Side-chain replacements in a minibinder for a Bacillaceae thioredoxin-like protein

The target is a thiol-disulfide isomerase or thioredoxin from Bacillaceae.

Target sequence: MIELNNKVDFKEAKENKRVVVMFSADWCPDCRILDPAIPNLVENNQDFTFYHADRDALLDVCQEYGVFGIPSFITFHRGEEVSRFVSKDRKTPEDVQSYLNETREKIDH

Starting binder sequence: SIERLKRLLRRIARYEDELRRIIEKLKHSDDMFLMFKDLQDLMENNGFSEDEIEIVLRFFWMIYKEYDDEAKEIIIDILEAALNQ

Computed backbone of the complex, before any changes:
């Protein structure tokens, strides 16, 4: 995953094609449970570019986009938000893969 | 266990000035997740093990997930109670 360090980085990244932003924090228990699966999710979904946004460092982005729970995902395509997986709920690797499959269909169709 | 959590909270409360600052920030902030980061920092800086940190953070995380609007007040009450012991 590519780390976003500030709002400028976020604004630049979302203008690309098939951009997935994962919002998380090192201290977050549900994020820690999901973290071991992330390398495989990235490798198996290489049509997307995956960015990581630390929730504490990009609080302004989280507030602007209504990211009130972590881990959460928002997908952009050429600057437009196409989908989101934002909630307080624990997200399994299978949940994330399903989200990516649905998102891919939205972009392709 | 509950007993291990209580002992950890008492250890955290030894760092009275740091914990009071965390509580004050929580009371005046719209971002309650700041408490998780600050509490993790407090524990790391004061020699808590990764296991001990996880126990404490998971406990407060469960409160956050279980109680929506009430979670902040409940967490403040727990932290203040630890200071008074």
């Amino acid at each position: 995953m590519i780390e976003l360090n500030n709002k400028v980085d976020f604004k630049e990244a979302k203008e690309n094609k098939r951009v997935v932003v994962m919002f998380s924090a090192d201290w977050c228990p549900d994020c820690r449970i999901l973290d071991p699966a992330i390398p495989n999710l990235v490798e198996n979904n290489q049509d997307f570019t995956f960015y990581h946004a630390d929730r504490d460092a990009l609080l302004d982005v989280c507030q602007e986009y209504g990211v009130f729970g972590i881990p959460s995902f928002i997908t952009f395509h050429r600057g437009e938000e196409v989908s989101r997986f934002v909630s307080k709920d624990r997200k399994t690797p299978e949940d994330v893969q399903s989200y990516l499959n649905e998102t891919r269909e939205k972009i392709d169709h | 266990s509950i007993e291990r959590l209580k002992r950890l909270l008492r250890r955290i409360a030894r760092y009275e000035d740091e914990l009071r600052r965390i509580i004050e920030k929580l009371k005046h902030s719209d971002d309650m997740f700041l408490m998780f980061k600050d509490l993790q920092d407090l524990m790391e800086n004061n020699g808590f093990s990764e296991d001990e940190i996880e126990i404490v953070l998971r406990f407060f995380w469960m409160i956050y997930k279980e109680y929506d609007d009430e979670a902040k007040e409940i967490i403040i009450d727990i932290l203040e109670a630890a200071l008074n012991q």

All structures here are computed, and the effect of each replacement is inferred from those predictions, not measured.

The first mutant gives the binder phenylalanine in place of Tyr64 and asparagine in place of Asp68, and is predicted to weaken binding greatly. In the parent sequence, Tyr64 on helix 4 hydrogen-bonds to the backbone of the target's Phe68 and rests against its Lys88, which forms a salt bridge with the binder's loop residue Asp68. The mutant cannot be placed reliably, but losing both hydroxyl and charge plausibly loosens this patch.

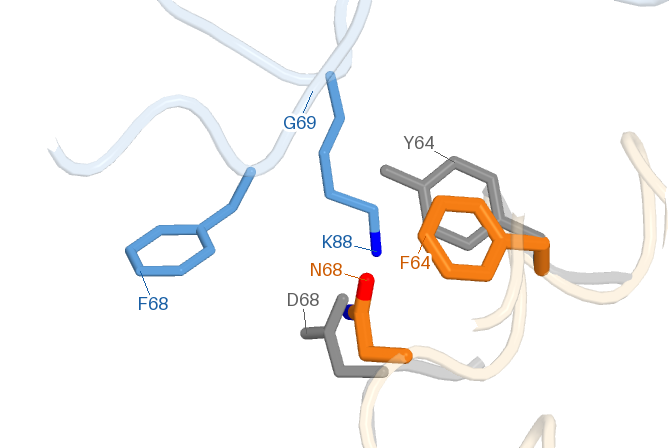
Phe64 and Asn68 overlaid on the parent's pose near the target's Phe68, Gly69 and Lys88, with old side chains gray, new ones orange and target residues blue. These views use one predicted model apiece and draw its polar contacts as dashes; some don't hold up in repeat predictions, and the text doesn't count them.

Isoleucine in place of Asp31, with leucine in place of Trp61, is predicted to weaken binding. Asp31, in a loop, pairs with the target's Arg55. Trp61 on helix 4 covers the target's Trp27, Cys28, Pro29 and Asp30, hydrogen-bonding to the last. The new pose is uncertain, though isoleucine cannot form a salt bridge and leucine lacks the indole's breadth and hydrogen-bond donor.

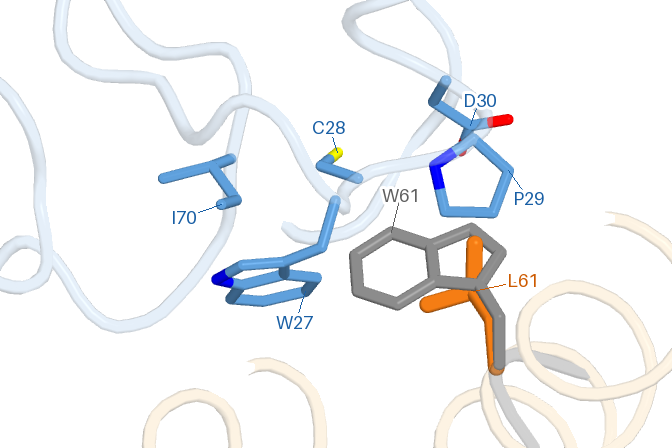
Leu61 overlaid on the parent's pose beside the target's Trp27, Cys28, Pro29 and Asp30.

Tyrosine in place of Lys37, leucine in place of Gln40 and asparagine in place of Lys65 also lower predicted affinity. On helix 3, Lys37 lies against the target's Asp56 and Gln40 against its Trp27, while Lys65 on helix 4 pairs with its Asp30. No dependable pose emerges, but removing positive charges beside two target aspartates may be the cost.

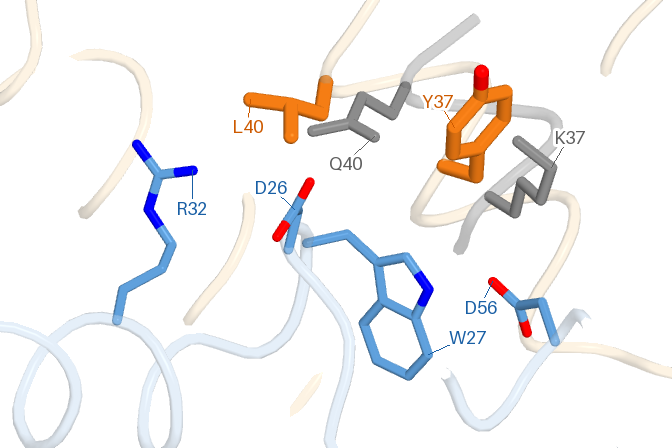
Leu40 and Tyr37 with the target's Asp26, Trp27, Arg32 and Asp56.

With glutamate in place of Phe33 and tryptophan in place of Lys65, predicted binding is far weaker. Phe33 on helix 3 sits among the target's Trp27, Arg55 and Ile70. The mutant's contacts are unresolved, but it puts charge at a largely nonpolar site and gives up the salt bridge to the target's Asp30. Either could hurt.

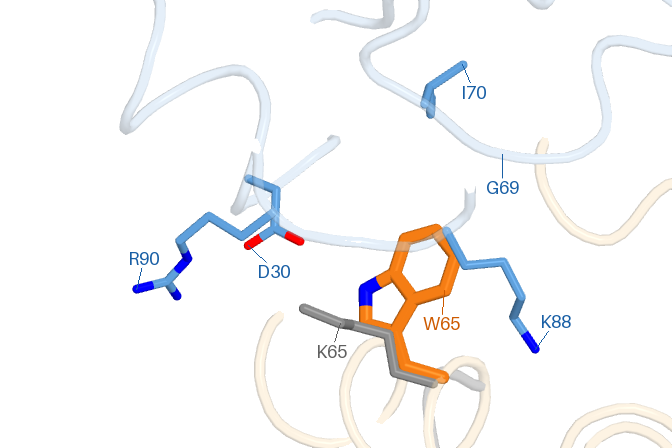
Trp65 overlaid on the parent's pose near the target's Asp30, Lys88 and Arg90.

Arginine in place of Leu34 and phenylalanine in place of Gln40 are predicted to strengthen binding, and this mutant becomes the parent sequence. Leu34 only grazed the target's Arg55, and Arg34 finds no lasting partner. Phe40 meets the target's Trp27 as glutamine did, perhaps more snugly with its flat ring. Elsewhere the binder's Asp31 leaves the target's Leu59, while Lys37, Glu54 and Arg58 gain contacts with the target's Trp27, Arg32 and Pro29, respectively.

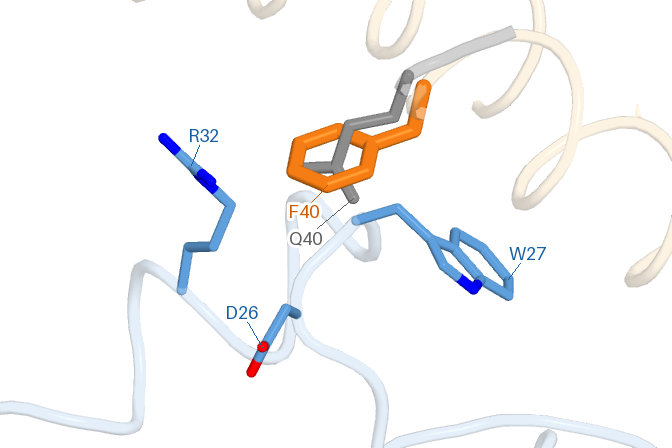
Phe40 beside the target's Asp26, Trp27 and Arg32.

On helix 4, methionine in place of Glu54 and tyrosine in place of Arg58 raise predicted affinity, and both are carried forward. Met54 exchanges a salt bridge to the target's Arg32 for packing against it. Tyr58 stays on the target's Pro29 and hydrogen-bonds to its Arg90, where Arg58 had brought two positive charges close. Relief of that repulsion may help, although neither replacement is tested alone.

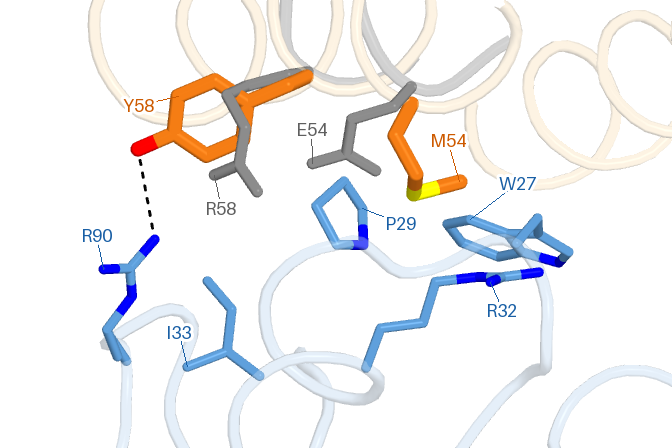
Tyr58 and Met54 with the target's Pro29, Arg32, Ile33 and Arg90.

A mutant with aspartate in place of Phe33 and lysine in place of Arg34 is predicted to weaken binding sharply, and its placement is unreliable. Arg34 had no stable contact, whereas Phe33 touched the target's Trp27, Arg55, Gly69 and Ile70. The likelier culprit is therefore the short, charged aspartate, which cannot cover that surface.

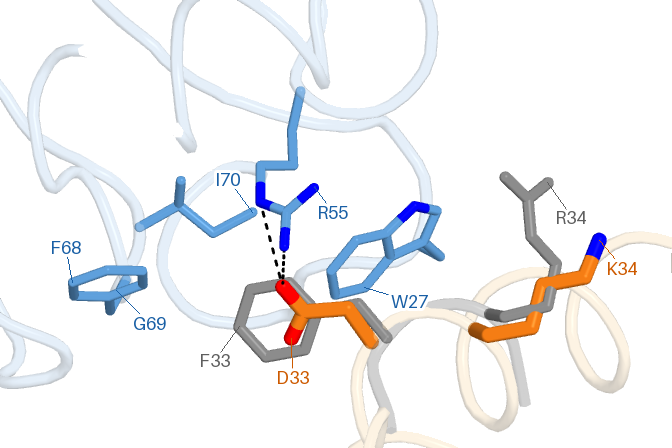
Asp33 and Lys34 near the target's Trp27, Arg55, Gly69 and Ile70.

Glutamate in place of both Phe33 and Tyr64 is predicted to weaken binding. Glu33 still touches the target's Trp27 and pairs with its Arg55, but abandons its Gly69 and Ile70. Glu64 loses the tyrosine's contact with the target's Lys88. The binder's Asp31 and Asp68 also lose their salt bridges, so the new ion pair and small gains elsewhere seem poor compensation.

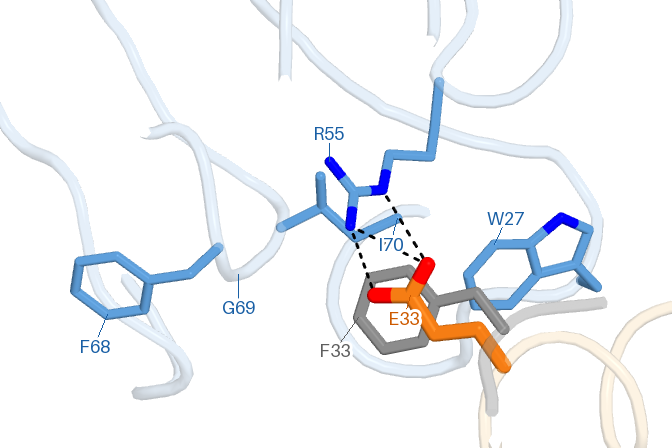
Glu33 among the target's Trp27, Arg55, Gly69 and Ile70.

Lysine in place of Glu50 and isoleucine in place of Leu57, both on helix 4, leave predicted binding essentially unchanged, and neither is kept. Lys50 gives up a salt bridge to the target's Arg32, while Ile57 retains the target's Trp27 and adds its Pro29. The effects may cancel, or both may be small.

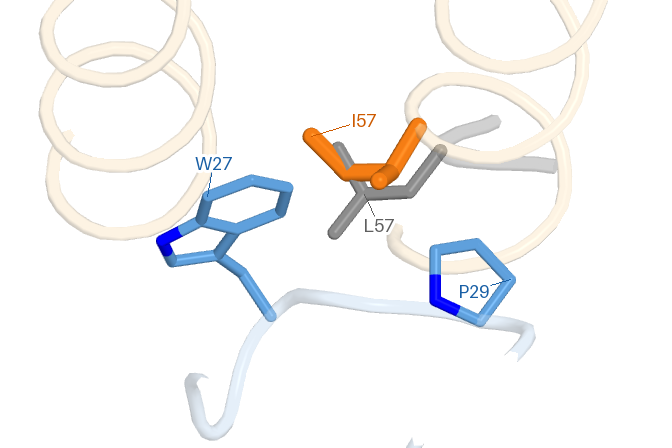
Ile57 beside the target's Trp27 and Pro29.

Predicted binding falls steeply with glutamate in place of Asp31, proline in place of Lys37 and methionine in place of Asp68. The aspartates paired with the target's Arg55 and Lys88, and Lys37 lay on its Trp27 and Asp56. The new arrangement is uncertain. Glutamate preserves charge, but methionine does not, and proline, lacking a backbone NH, may distort helix 3.

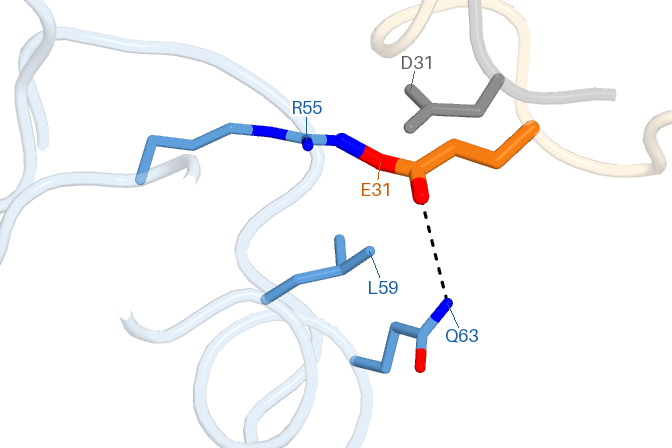
Glu31 near the target's Arg55, Leu59 and Gln63.

Lysine in place of Phe40, together with aspartate in place of Glu50, is predicted to strengthen binding and gives the new parent sequence. Lys40 keeps contact with the target's Trp27 and adds a salt bridge to its Asp26, which may outweigh the nearby positive charge of its Arg32. The shorter Asp50 only brushes that arginine, which Glu50 had paired with. Meanwhile the binder's Asp31 regains the target's Leu59, and Phe33 slips off the target's Ile70.

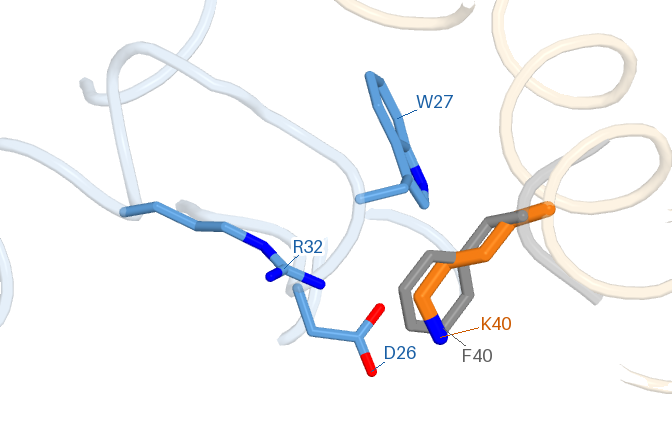
Lys40 with the target's Asp26, Trp27 and Arg32.

Tryptophan in place of Phe33, leucine in place of Phe36 and phenylalanine in place of Tyr64 bring a large drop in predicted affinity. Both original phenylalanines, on helix 3, pressed against the target's Trp27, and Tyr64 hydrogen-bonded to the backbone of its Phe68. With no trustworthy pose, crowding at 33, thinner packing at 36 and the missing hydroxyl all remain possible causes.

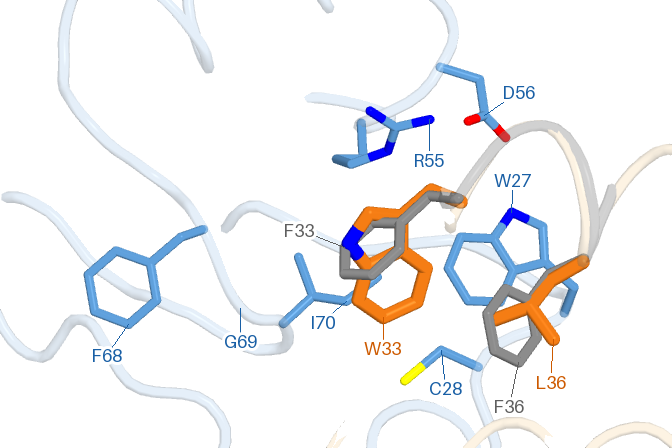
Trp33 and Leu36 overlaid on the parent's pose near the target's Trp27, Arg55 and Ile70.

Glutamate in place of Asp31, arginine in place of Leu57 and leucine in place of Lys65 are predicted to weaken binding severely. The mutant's position is again unclear. It lengthens the partner of the target's Arg55, puts a charge where leucine lay against its Trp27, and removes the salt bridge to its Asp30. Any of these could contribute.

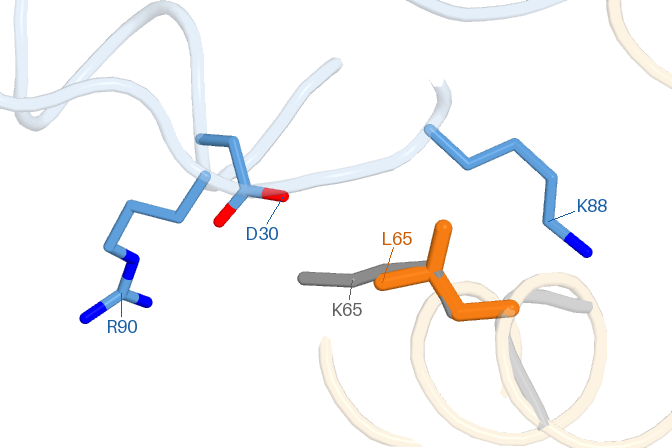
Leu65 overlaid on the parent's pose near the target's Asp30, Lys88 and Arg90.

With glutamine in place of Arg34 and asparagine in place of Asp68, binding is expected to weaken. Both residues at 34 merely skim the target's Arg55. Asn68 still reaches the target's Lys88, but through a hydrogen bond instead of a salt bridge, suggesting that the charge matters. The binder's Phe33 also recovers the target's Ile70, while Asp31 loses the target's Leu59.

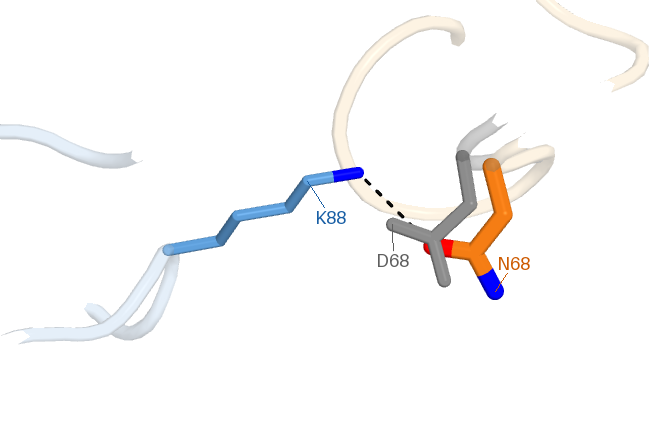
Asn68 beside the target's Lys88.

Tyrosine in place of Phe33, phenylalanine in place of Lys40 and arginine in place of Tyr58 are predicted to strengthen binding, and all enter the parent sequence. Tyr33 keeps the target's Trp27 and Arg55, trades its Phe68 for Gly69 and Ile70, and hydrogen-bonds to the Ile70 backbone. Phe40 stays on the target's Trp27 without the Asp26 salt bridge, and Arg58 stays on its Pro29. The binder's Tyr64 loses its backbone hydrogen bond, and Asp31 leaves the target's Leu59. Since the other two replacements restore earlier residues, the new hydroxyl is an appealing, though unproven, explanation.

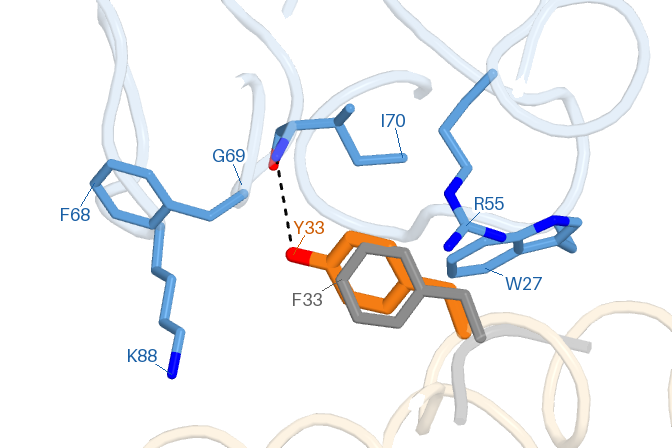
Tyr33 among the target's Trp27, Arg55, Gly69 and Ile70.

Alanine in place of Arg34 and arginine in place of Lys37 reduce predicted affinity substantially. Position 34 remains marginal to the interface, and Arg37 keeps the target's Trp27 and Asp56, even adding a salt bridge to the latter. The binder's Met54 loses the target's Pro29, but the contacts do not explain so large a drop.

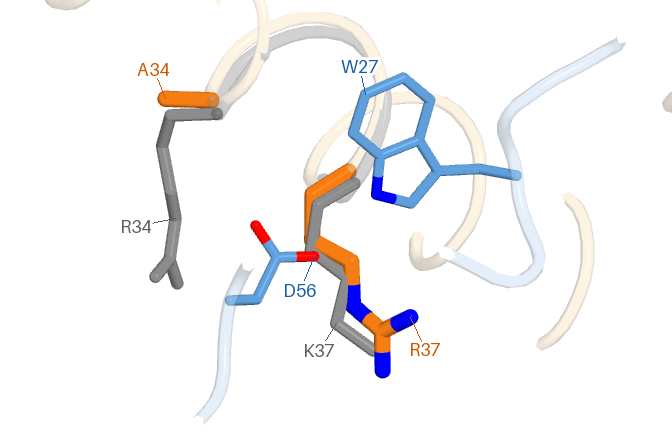
Arg37 and Ala34 with the target's Trp27 and Asp56.

Glutamate in place of Asp51 and phenylalanine in place of Tyr67 make no appreciable difference to predicted binding, so the parent sequence stands. Both replacements are conservative, and neither helix 4 position holds a contact with the target before or after.

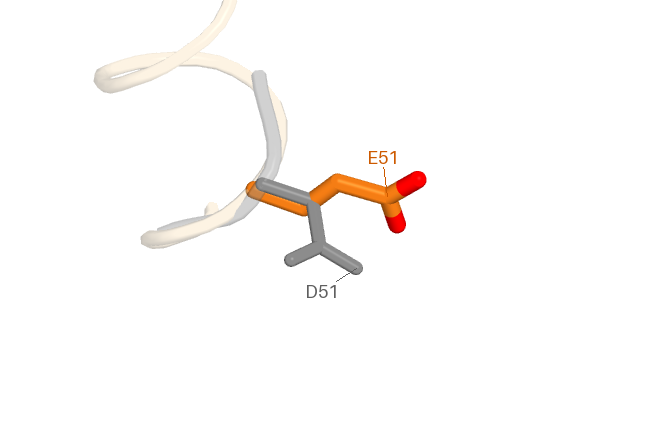
Glu51, with no target residue near enough to draw.

Lysine in place of Arg34, leucine in place of Phe40 and glutamate in place of Lys65 are predicted to weaken binding greatly. Lys34 has no lasting contact, and Leu40 touches the target's Asp26 and Trp27. Lys65 had paired with the target's Asp30 and hydrogen-bonded to its Lys88 backbone. Glu65 does neither and probably repels that aspartate. The binder's Tyr33 also loses the target's Gly69 and its hydrogen bond to Ile70, and Lys37 leaves the target's Asp56.

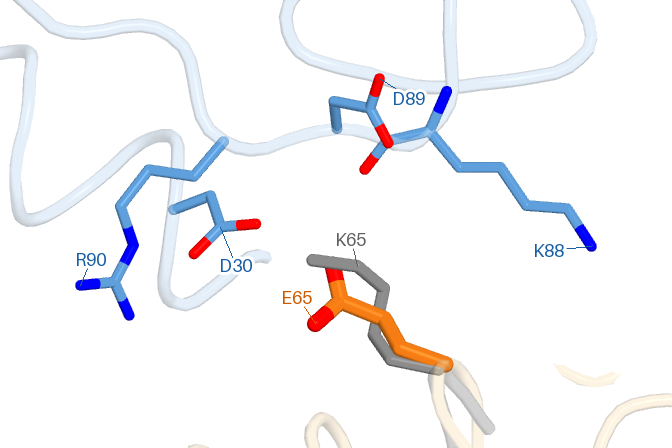
Glu65 near the target's Asp30, Lys88, Asp89 and Arg90.

The best design overall carries Tyr33, Arg34, Phe40, Asp50 and Met54. Its interface is modelled with confidence, and its predicted binding is far stronger than the starting binder's.

Final binder sequence: SIERLKRLLRRIARYEDELRRIIEKLKHSDDMYRMFKDLFDLMENNGFSDDEIMIVLRFFWMIYKEYDDEAKEIIIDILEAALNQ

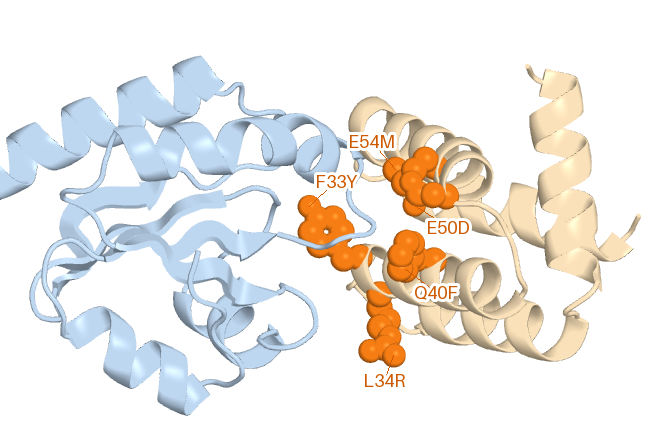
The whole final complex, with the target pale blue, the binder pale orange and side chains that differ from the start as orange spheres.

The predictions favor a binder that surrounds the target's loop residue Trp27 with Tyr33, Phe36, Lys37, Phe40, Leu57 and Trp61, and covers its neighboring Pro29 with Met54, Arg58 and Trp61. Position 33 appears best served by tyrosine, whose ring packs while its hydroxyl reaches the target's Ile70 backbone. Position 61 seems to need a broad ring that can also hydrogen-bond to the target's Asp30, and tyrosine is favored at 64, against the target's Lys88. Position 40 accommodates phenylalanine or lysine.

Around this core, the predictions favor complementary charges: the binder's Asp31 for the target's Arg55, Lys65 for its Asp30, and Asp68 for its Lys88. The binder's Asp50 also pairs with the target's Arg32 in the final model, though that charge seems less essential. They disfavor acids at 33, arginine at 57, proline in helix 3, and loss of Lys65 or Asp68. An added salt bridge does not guarantee a gain, and because every mutant combines replacements, each single-position preference remains an inference.